A nanobody against bacterial acyl carrier protein

The starting design was a 115-residue nanobody seated against a helical face of bacterial acyl carrier protein. All structures and effects described here were computed, and none was measured.

Target sequence: MAEVFDRVRKVICEQLSVTEGEVSEDKRFQEDLNADSLDVVELIMALEEEFGIEIPDDDVANMKTVGDVSGYVASKV

Starting nanobody: QLQLVESGGGLVQAGGSMRLSCAASRNVRRYVVGWHRQAPGKQRELVAKILRGARDYADSVKGRFTISRDNTKNTVYLQMNSLKVEDTAVYYCAAREYSSEDPYWGQGTQVTVSS

In silico complex, binder last:
């Protein structure tokens, strides 16, 4: 659980060029982390590779916050 | 090598509609696929791009053009509505891997909008 979040946070920091202090479950990718819609999809693709999972496009469309993503990934590992 | 083949161009009256197709030689789910256009005497410009479910458009075409794709056919579409004479150009399909800066290009299809 916390191990998954730490790995997700690391990928977010690398993909979005943000610091660990900026990344918490309540943060919104577009509004708080300055990611546009293509940036979010690129982040999702990096997470698919990190965790060896596939995230359907319908599920990606519902991912607005860091917590949305970390919760999804935790449910698949 | 990824190959891209554009089709659907031609002559259309102003106010009309046209749909362009970009057929890819393999699955492009993980590619940023875009339409660019080049009018005579102008630089090539991005019109629209798609990565999975995310789409982006040039300001000059917002509300009139729609990019979409059919993954079962490895094909990306550009639906062009309310066409204007200034939309006249050669339209090119481009695709790059999401982690790359180097796109593959199609050969282009001519769109001519007459008044």
């Amino acid at each position: 659980m916390a191990e998954v979040f730490d790995r997700v946070r690391k990928v977010i920091c690398e993909q979005l060029s943000v610091t660990e202090g900026e990344v918490s479950e309540d943060k919104r990718f577009q509004e708080d982390l300055n990611a546009d819609s293509l940036d979010v999809v690129e982040l999702i693709m990096a997470l698919e590779e990190e965790f060896g999972i596939e995230i359907p496009d319908d599920d990606v469309a519902n991912m607005k916050t860091v917590g949305d993503v970390s919760g999804y990934v935790a449910s698949k590992v | 090598q990824l190959q891209l083949v554009e089709s659907g161009g031609g002559l259309v009256q102003a106010g009309g509609s046209m749909r362009l197709s970009c057929a890819a030689s393999r699955n492009v789910r993980r590619y940023v696929v875009g339409w660019h256009r080049q009018a005579p005497g102008k630089q090539r410009e991005l019109v629209a791009k798609i990565l999975r479910g995310a789409r982006d458009y040039a300001d000059s075409v917002k509300g009139r053009f729609t990019i979409s794709r059919d993954n079962t056919k490895n094909t990306v579409y550009l639906q062009m509505n309310s066409l204007k004479v200034e939309d006249t150009a050669v339209y090119y399909c481009a695709a790059r891997e999401y982690s790359s800066e180097d796109p593959y290009w199609g050969q282009g299809t001519q769109v001519t909008v007459s008044s």

Residues are numbered sequentially along each chain, not by an antibody scheme. In the binder's CDR2 loop, Leu51 lay against target Leu38, Val41, Glu42 and Met45, while Arg52 crossed Val41 and Met45, formed salt bridges with Glu48 and Asp57, and hydrogen-bonded to the Ile55 backbone. Binder Lys49 and Ala54 met target Leu38, with Ala54 also touching Ser37. Arg30 in CDR1 and Tyr98 in CDR3 both reached target Met45 and Glu49. Each mutant was made from and compared with the best design so far, called the reference.

Lysine in place of Arg29, together with histidine in place of Arg52, greatly weakened predicted binding. No reliable pose emerged. Binder Arg29 had only grazed target Asp57, so losing the Arg52 network was the likelier cause, although the substitutions were not separated.

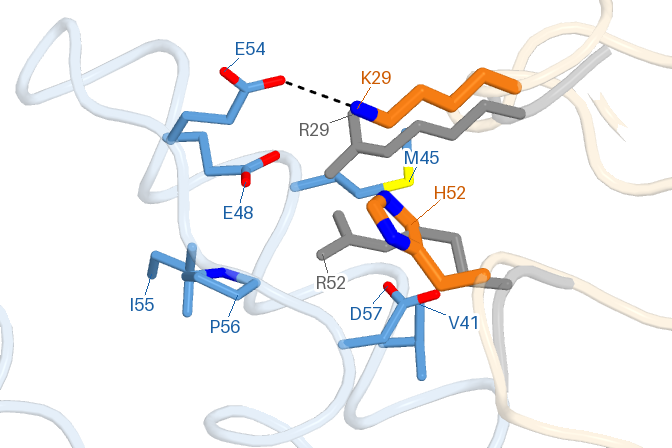
Histidine replacing Arg52 and lysine replacing Arg29 near target Glu48, Glu54 and Asp57, with old side chains gray, new ones orange and target residues blue. Each close-up shows one of several predicted models, with close polar atoms joined by dashes; the discussion ignores those that don't recur across predictions.

Tyrosine in place of Leu51 made modelled binding deteriorate sharply against the reference. The complex could not be placed with confidence; the aromatic ring was perhaps too large for the space among target Leu38, Val41, Glu42 and Met45.

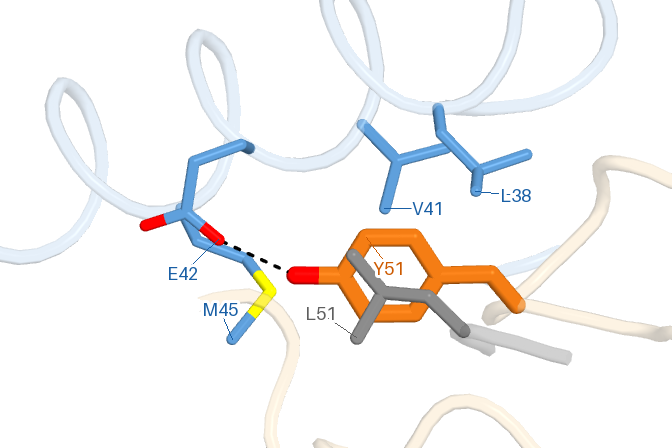
Tyrosine replacing Leu51, beside target Leu38, Val41, Glu42 and Met45.

With tyrosine in place of Arg52, expected binding was far weaker, and the pose was uncertain. A neutral ring could presumably not replace arginine's salt bridges to target Glu48 and Asp57.

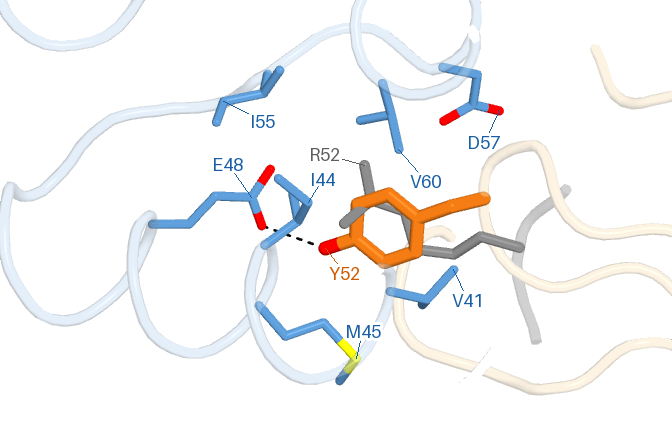
Tyrosine replacing Arg52, near target Val41, Met45, Glu48 and Asp57.

The next mutant carried lysine in place of Arg52, and predicted affinity worsened greatly. Although the charge was conserved, no dependable pose resulted. This suggested that the site needed arginine's longer reach and branched guanidinium group, which can engage several acceptors at once.

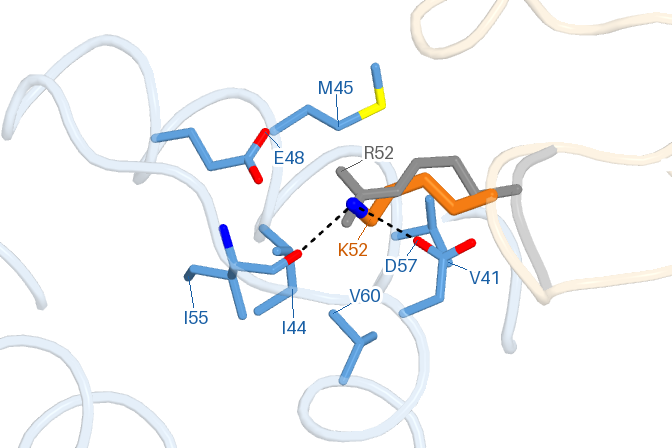
Lysine replacing Arg52, near target Met45, Glu48, Ile55 and Asp57.

The mutant with glutamate in place of Asp56 and phenylalanine in place of Tyr98 was modelled as a stronger binder. Asp56 had only brushed target Leu38, whereas the longer glutamate rested against Asp36 and Leu38 and hydrogen-bonded to Ser37, despite sharing Asp36's charge. Binder Phe98 gave up the hydrogen bond to target Glu49 and the contact with Glu42, lying instead against Met45, Ala46 and Glu49. Neither substitution could be credited alone, and both entered the reference.

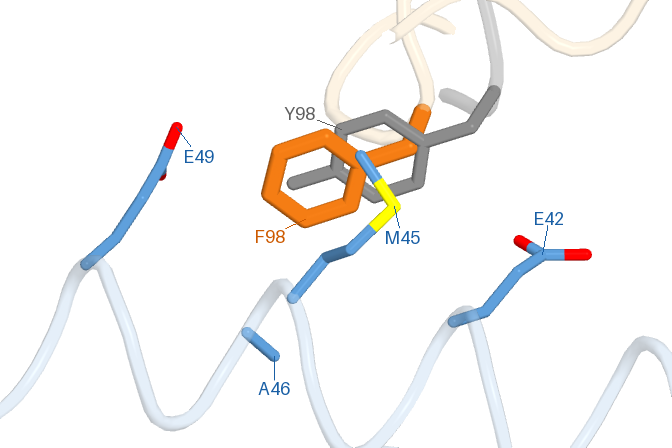
Phenylalanine replacing Tyr98, beside target Glu42, Met45, Ala46 and Glu49.

For tyrosine in place of Ile50, the computed consequence was improved binding. Isoleucine had made no steady contact, and tyrosine scarcely reached target Leu38, but binder Arg29 gained salt bridges with target Glu54 and Asp57. The benefit was therefore possibly indirect, through loop positioning. This mutant became the reference.

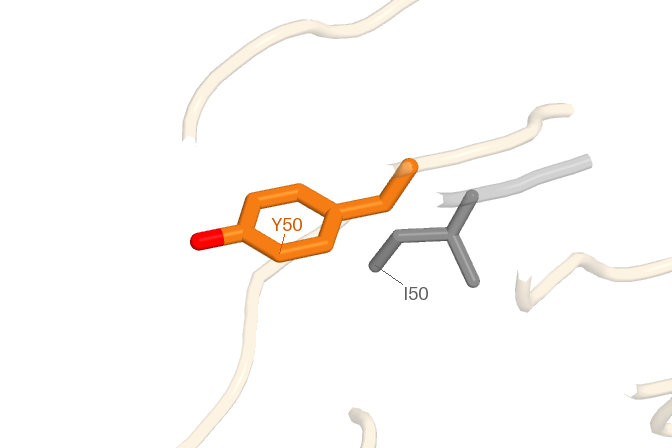
Tyrosine replacing Ile50, with no target residue close enough to be drawn.

Phenylalanine in place of Leu51 severely weakened predicted binding and left no trustworthy pose. Since phenylalanine lacks tyrosine's hydroxyl, the ring itself seemed the poor fit.

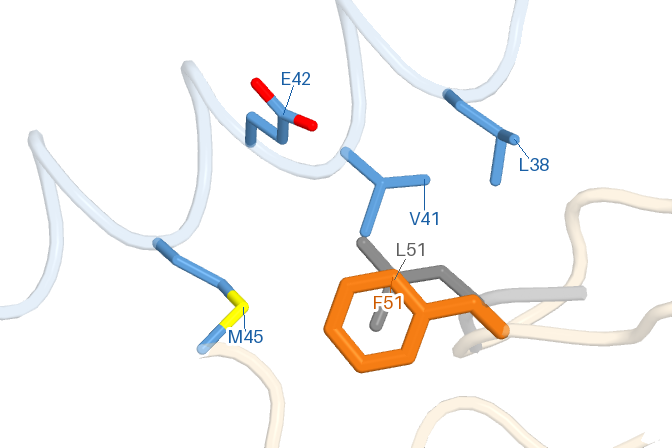
Phenylalanine replacing Leu51, beside target Leu38, Val41, Glu42 and Met45.

Asparagine in place of Ser99 improved modelled binding over the reference. Serine had no steady contact, asparagine only skimmed target Glu49, and binder Arg29 lost its bridge to target Glu54, so the contacts did not explain the gain. The substitution was carried forward.

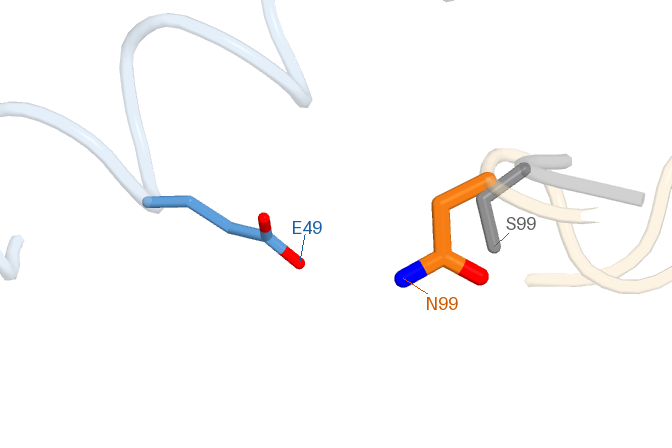
Asparagine replacing Ser99, near target Glu49.

With aspartate in place of Arg52 and lysine in place of Glu56, expected binding fell steeply. No convincing pose was obtained. Aspartate would probably be repelled by target Glu48 and Asp57, and lysine might forfeit glutamate's hydrogen bonds to target Ser37, but their shares could not be distinguished.

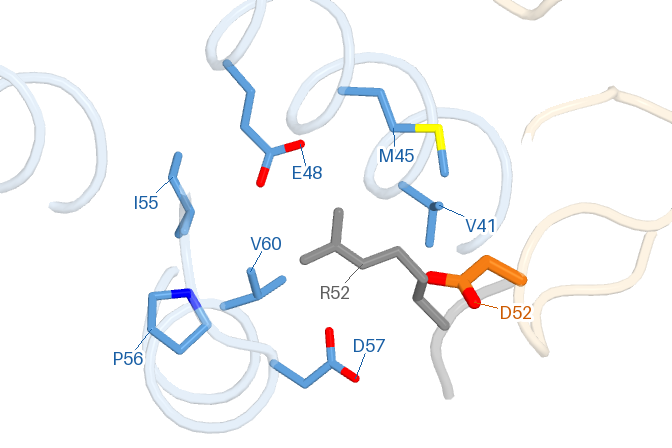
Aspartate replacing Arg52, near target Met45, Glu48, Ile55 and Asp57.

Another mutant had asparagine in place of Leu51, and predicted affinity was far worse. Its pose was unresolved. Asparagine is close to leucine in size but polar, suggesting that the patch formed by target Leu38, Val41 and Met45 required hydrophobicity as well as fit.

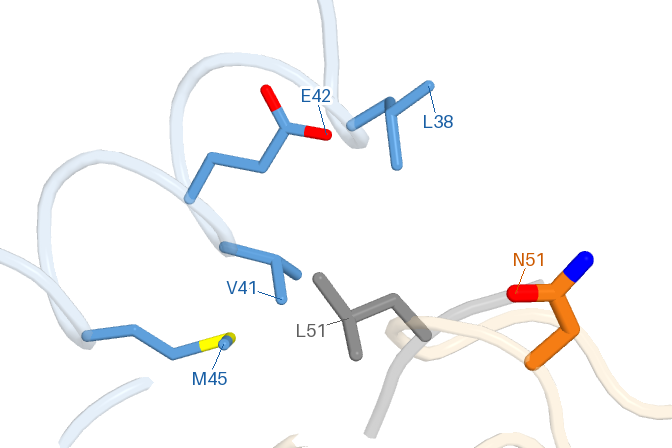
Asparagine replacing Leu51, beside target Leu38, Val41, Glu42 and Met45.

The mutant with serine in place of Ala54 appeared a weaker binder in the model. Both side chains sat against target Ser37 and Leu38, so the contacts offered no clear explanation. Partly burying a hydroxyl may have carried a cost.

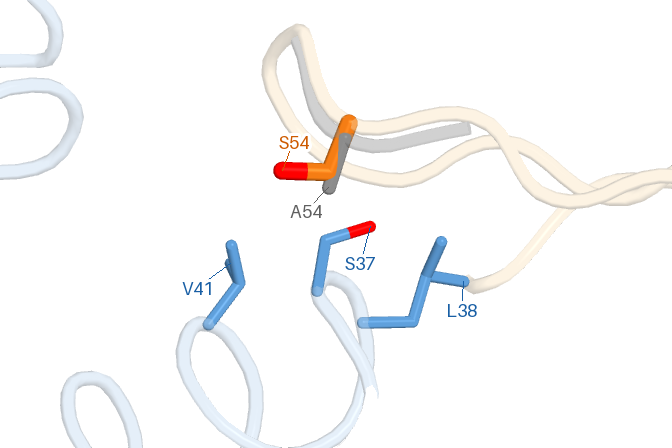
Serine replacing Ala54, beside target Ser37, Leu38 and Val41.

For glutamate in place of Ala54, the computed result was much worse binding. Glutamate kept the contacts with target Ser37 and Leu38 and added Val41, but a backbone hydrogen bond that binder Arg55 made to Ser37 in the reference disappeared. A larger, charged group beside nonpolar residues probably disturbed the loop.

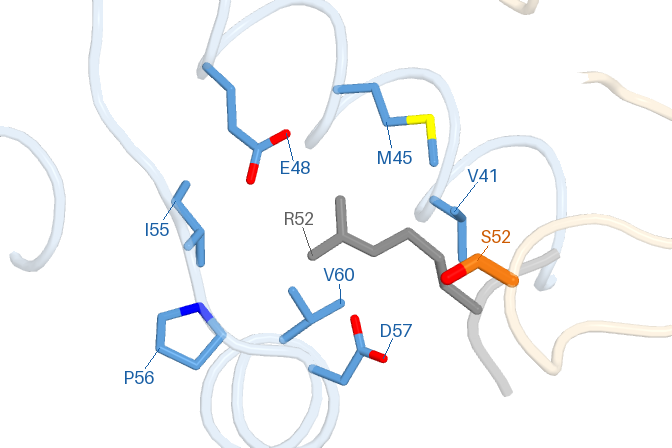
Serine replacing Arg52, near target Val41, Met45, Glu48 and Asp57.



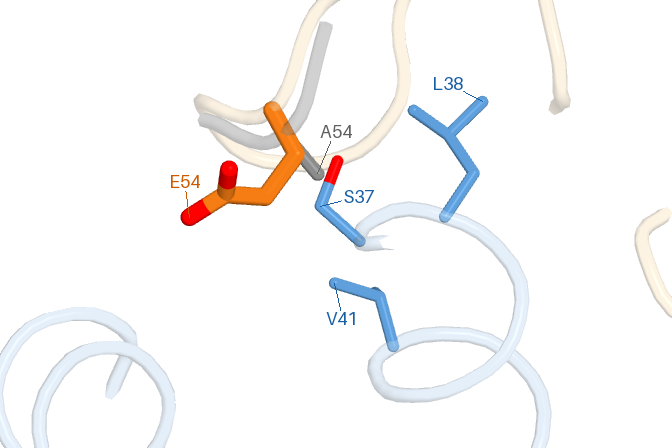
Glutamate replacing Ala54, beside target Ser37, Leu38 and Val41.

Serine in place of Arg52, tested between those two Ala54 mutants, greatly weakened predicted binding and gave no reliable pose. Short and neutral, serine could presumably neither cover target Val41 and Met45 nor reach the acids beyond.

Isoleucine in place of Tyr50, a reversion, made modelled binding deteriorate against the reference. Either residue only grazed target Leu38, but binder Arg29 lost its bridge to target Asp57, and binder Phe98 its contact with target Ala46. This again pointed to an indirect role for tyrosine, which was retained.

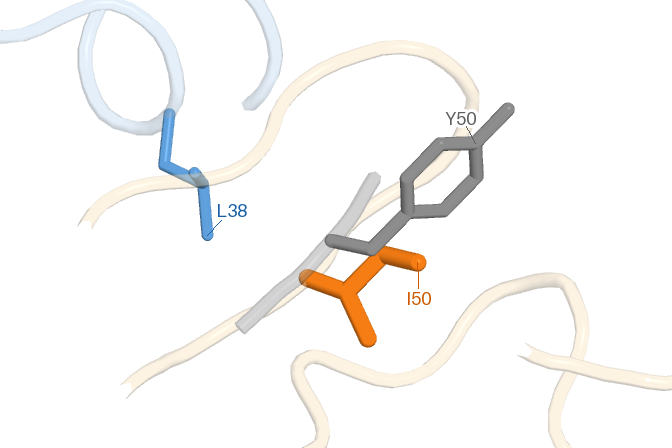
Isoleucine replacing Tyr50, near target Leu38.

With glycine in place of Arg52 and tyrosine in place of Arg55, expected binding weakened greatly. Glycine lost the salt bridges and the hydrogen bond to target Ile55, while tyrosine lost the backbone bond to target Ser37. Binder Arg29, Leu51 and Glu56 also shed contacts, although binder Arg30 gained a hydrogen bond to the target's Met45 backbone. Removing Arg52 may have sufficed, but the tyrosine was not tested alone.

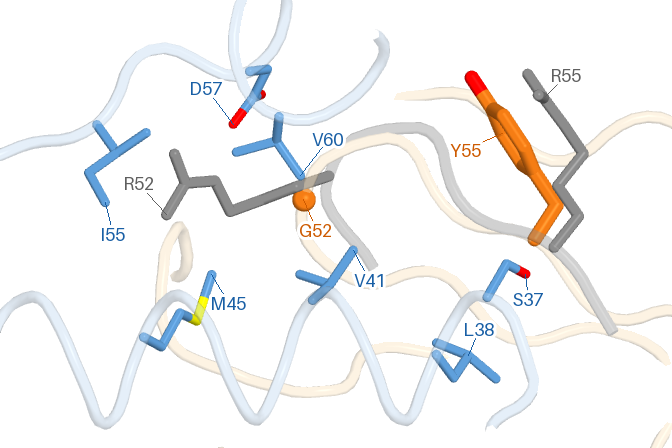
Glycine replacing Arg52 and tyrosine replacing Arg55, near target Ser37, Val41, Met45 and Asp57.

A further mutant carried isoleucine in place of Arg30, and predicted affinity worsened. Contact with target Met45 survived, but arginine's salt bridge, made to target Glu48 in this reference, did not. Binder Phe98 also parted from target Glu49. Packing alone seemed insufficient at this acidic edge.

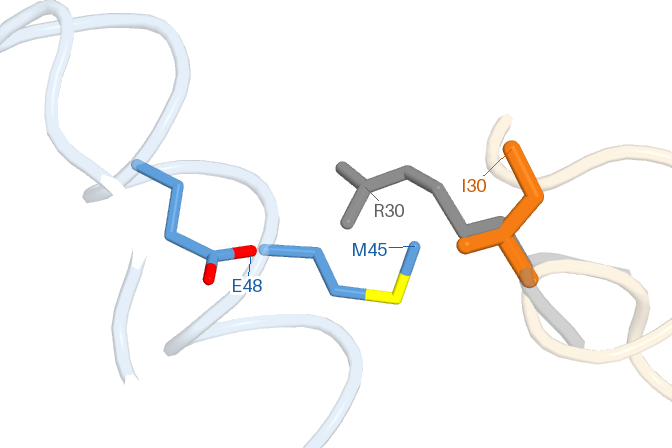
Isoleucine replacing Arg30, beside target Met45 and Glu48.

The mutant with leucine in place of Arg52 was modelled as a far weaker binder. Leucine still covered target Val41 and Met45 but made none of arginine's polar bonds. Binder Arg29 took up target Glu48 and the Ile55 backbone, yet binder Arg55 and Glu56 each lost a hydrogen bond to target Ser37. An arginine reaching in from another loop apparently could not compensate.

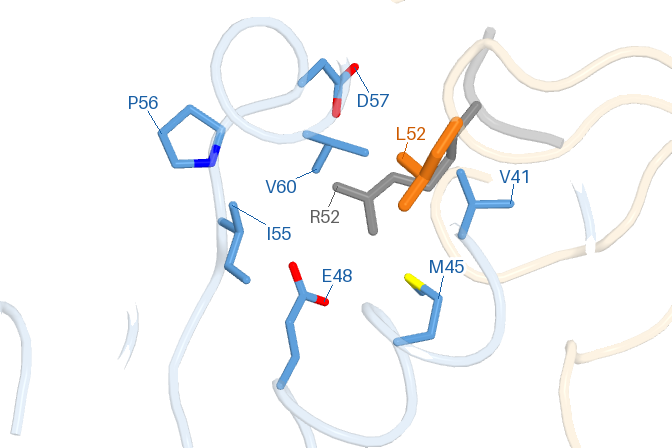
Leucine replacing Arg52, near target Val41, Met45, Glu48 and Asp57.

The best design of the series combined Tyr50, Glu56, Phe98 and Asn99. It ranked far above the start, with a confidently predicted interface.

Its sequence: QLQLVESGGGLVQAGGSMRLSCAASRNVRRYVVGWHRQAPGKQRELVAKYLRGAREYADSVKGRFTISRDNTKNTVYLQMNSLKVEDTAVYYCAAREFNSEDPYWGQGTQVTVSS

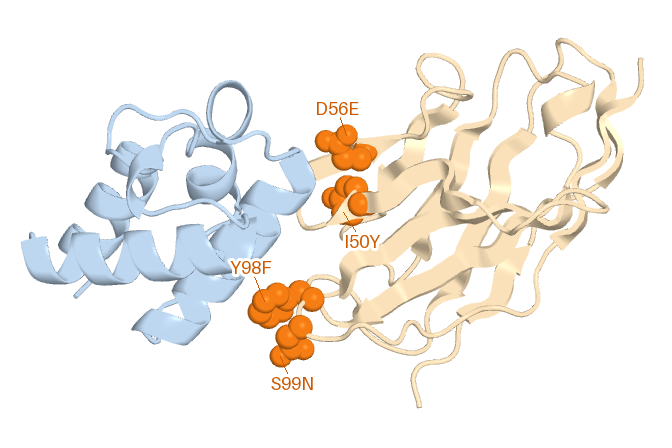
The whole final complex, with the target pale blue, the binder pale orange and side chains that differ from the start as orange spheres.

The predictions favored a binder that covered the target's nonpolar Leu38, Val41 and Met45 while pairing arginines with the surrounding acids. CDR2 carried the interface, with arginine at 52, where even lysine fared badly, aliphatic leucine at 51, and small, nonpolar alanine at 54. Binder Arg55 and Glu56 hydrogen-bonded to target Ser37, and binder Arg29, Arg30 and Arg96 paired with target Asp57, Glu48 and Glu42, respectively. Glu56 and Phe98 were favored as a pair, while Tyr50 and Asn99 helped despite little direct contact. The changes to avoid, by these predictions, were replacing Arg52, putting aromatic or polar groups at 51, making position 54 larger or more polar, and removing the charge at 30.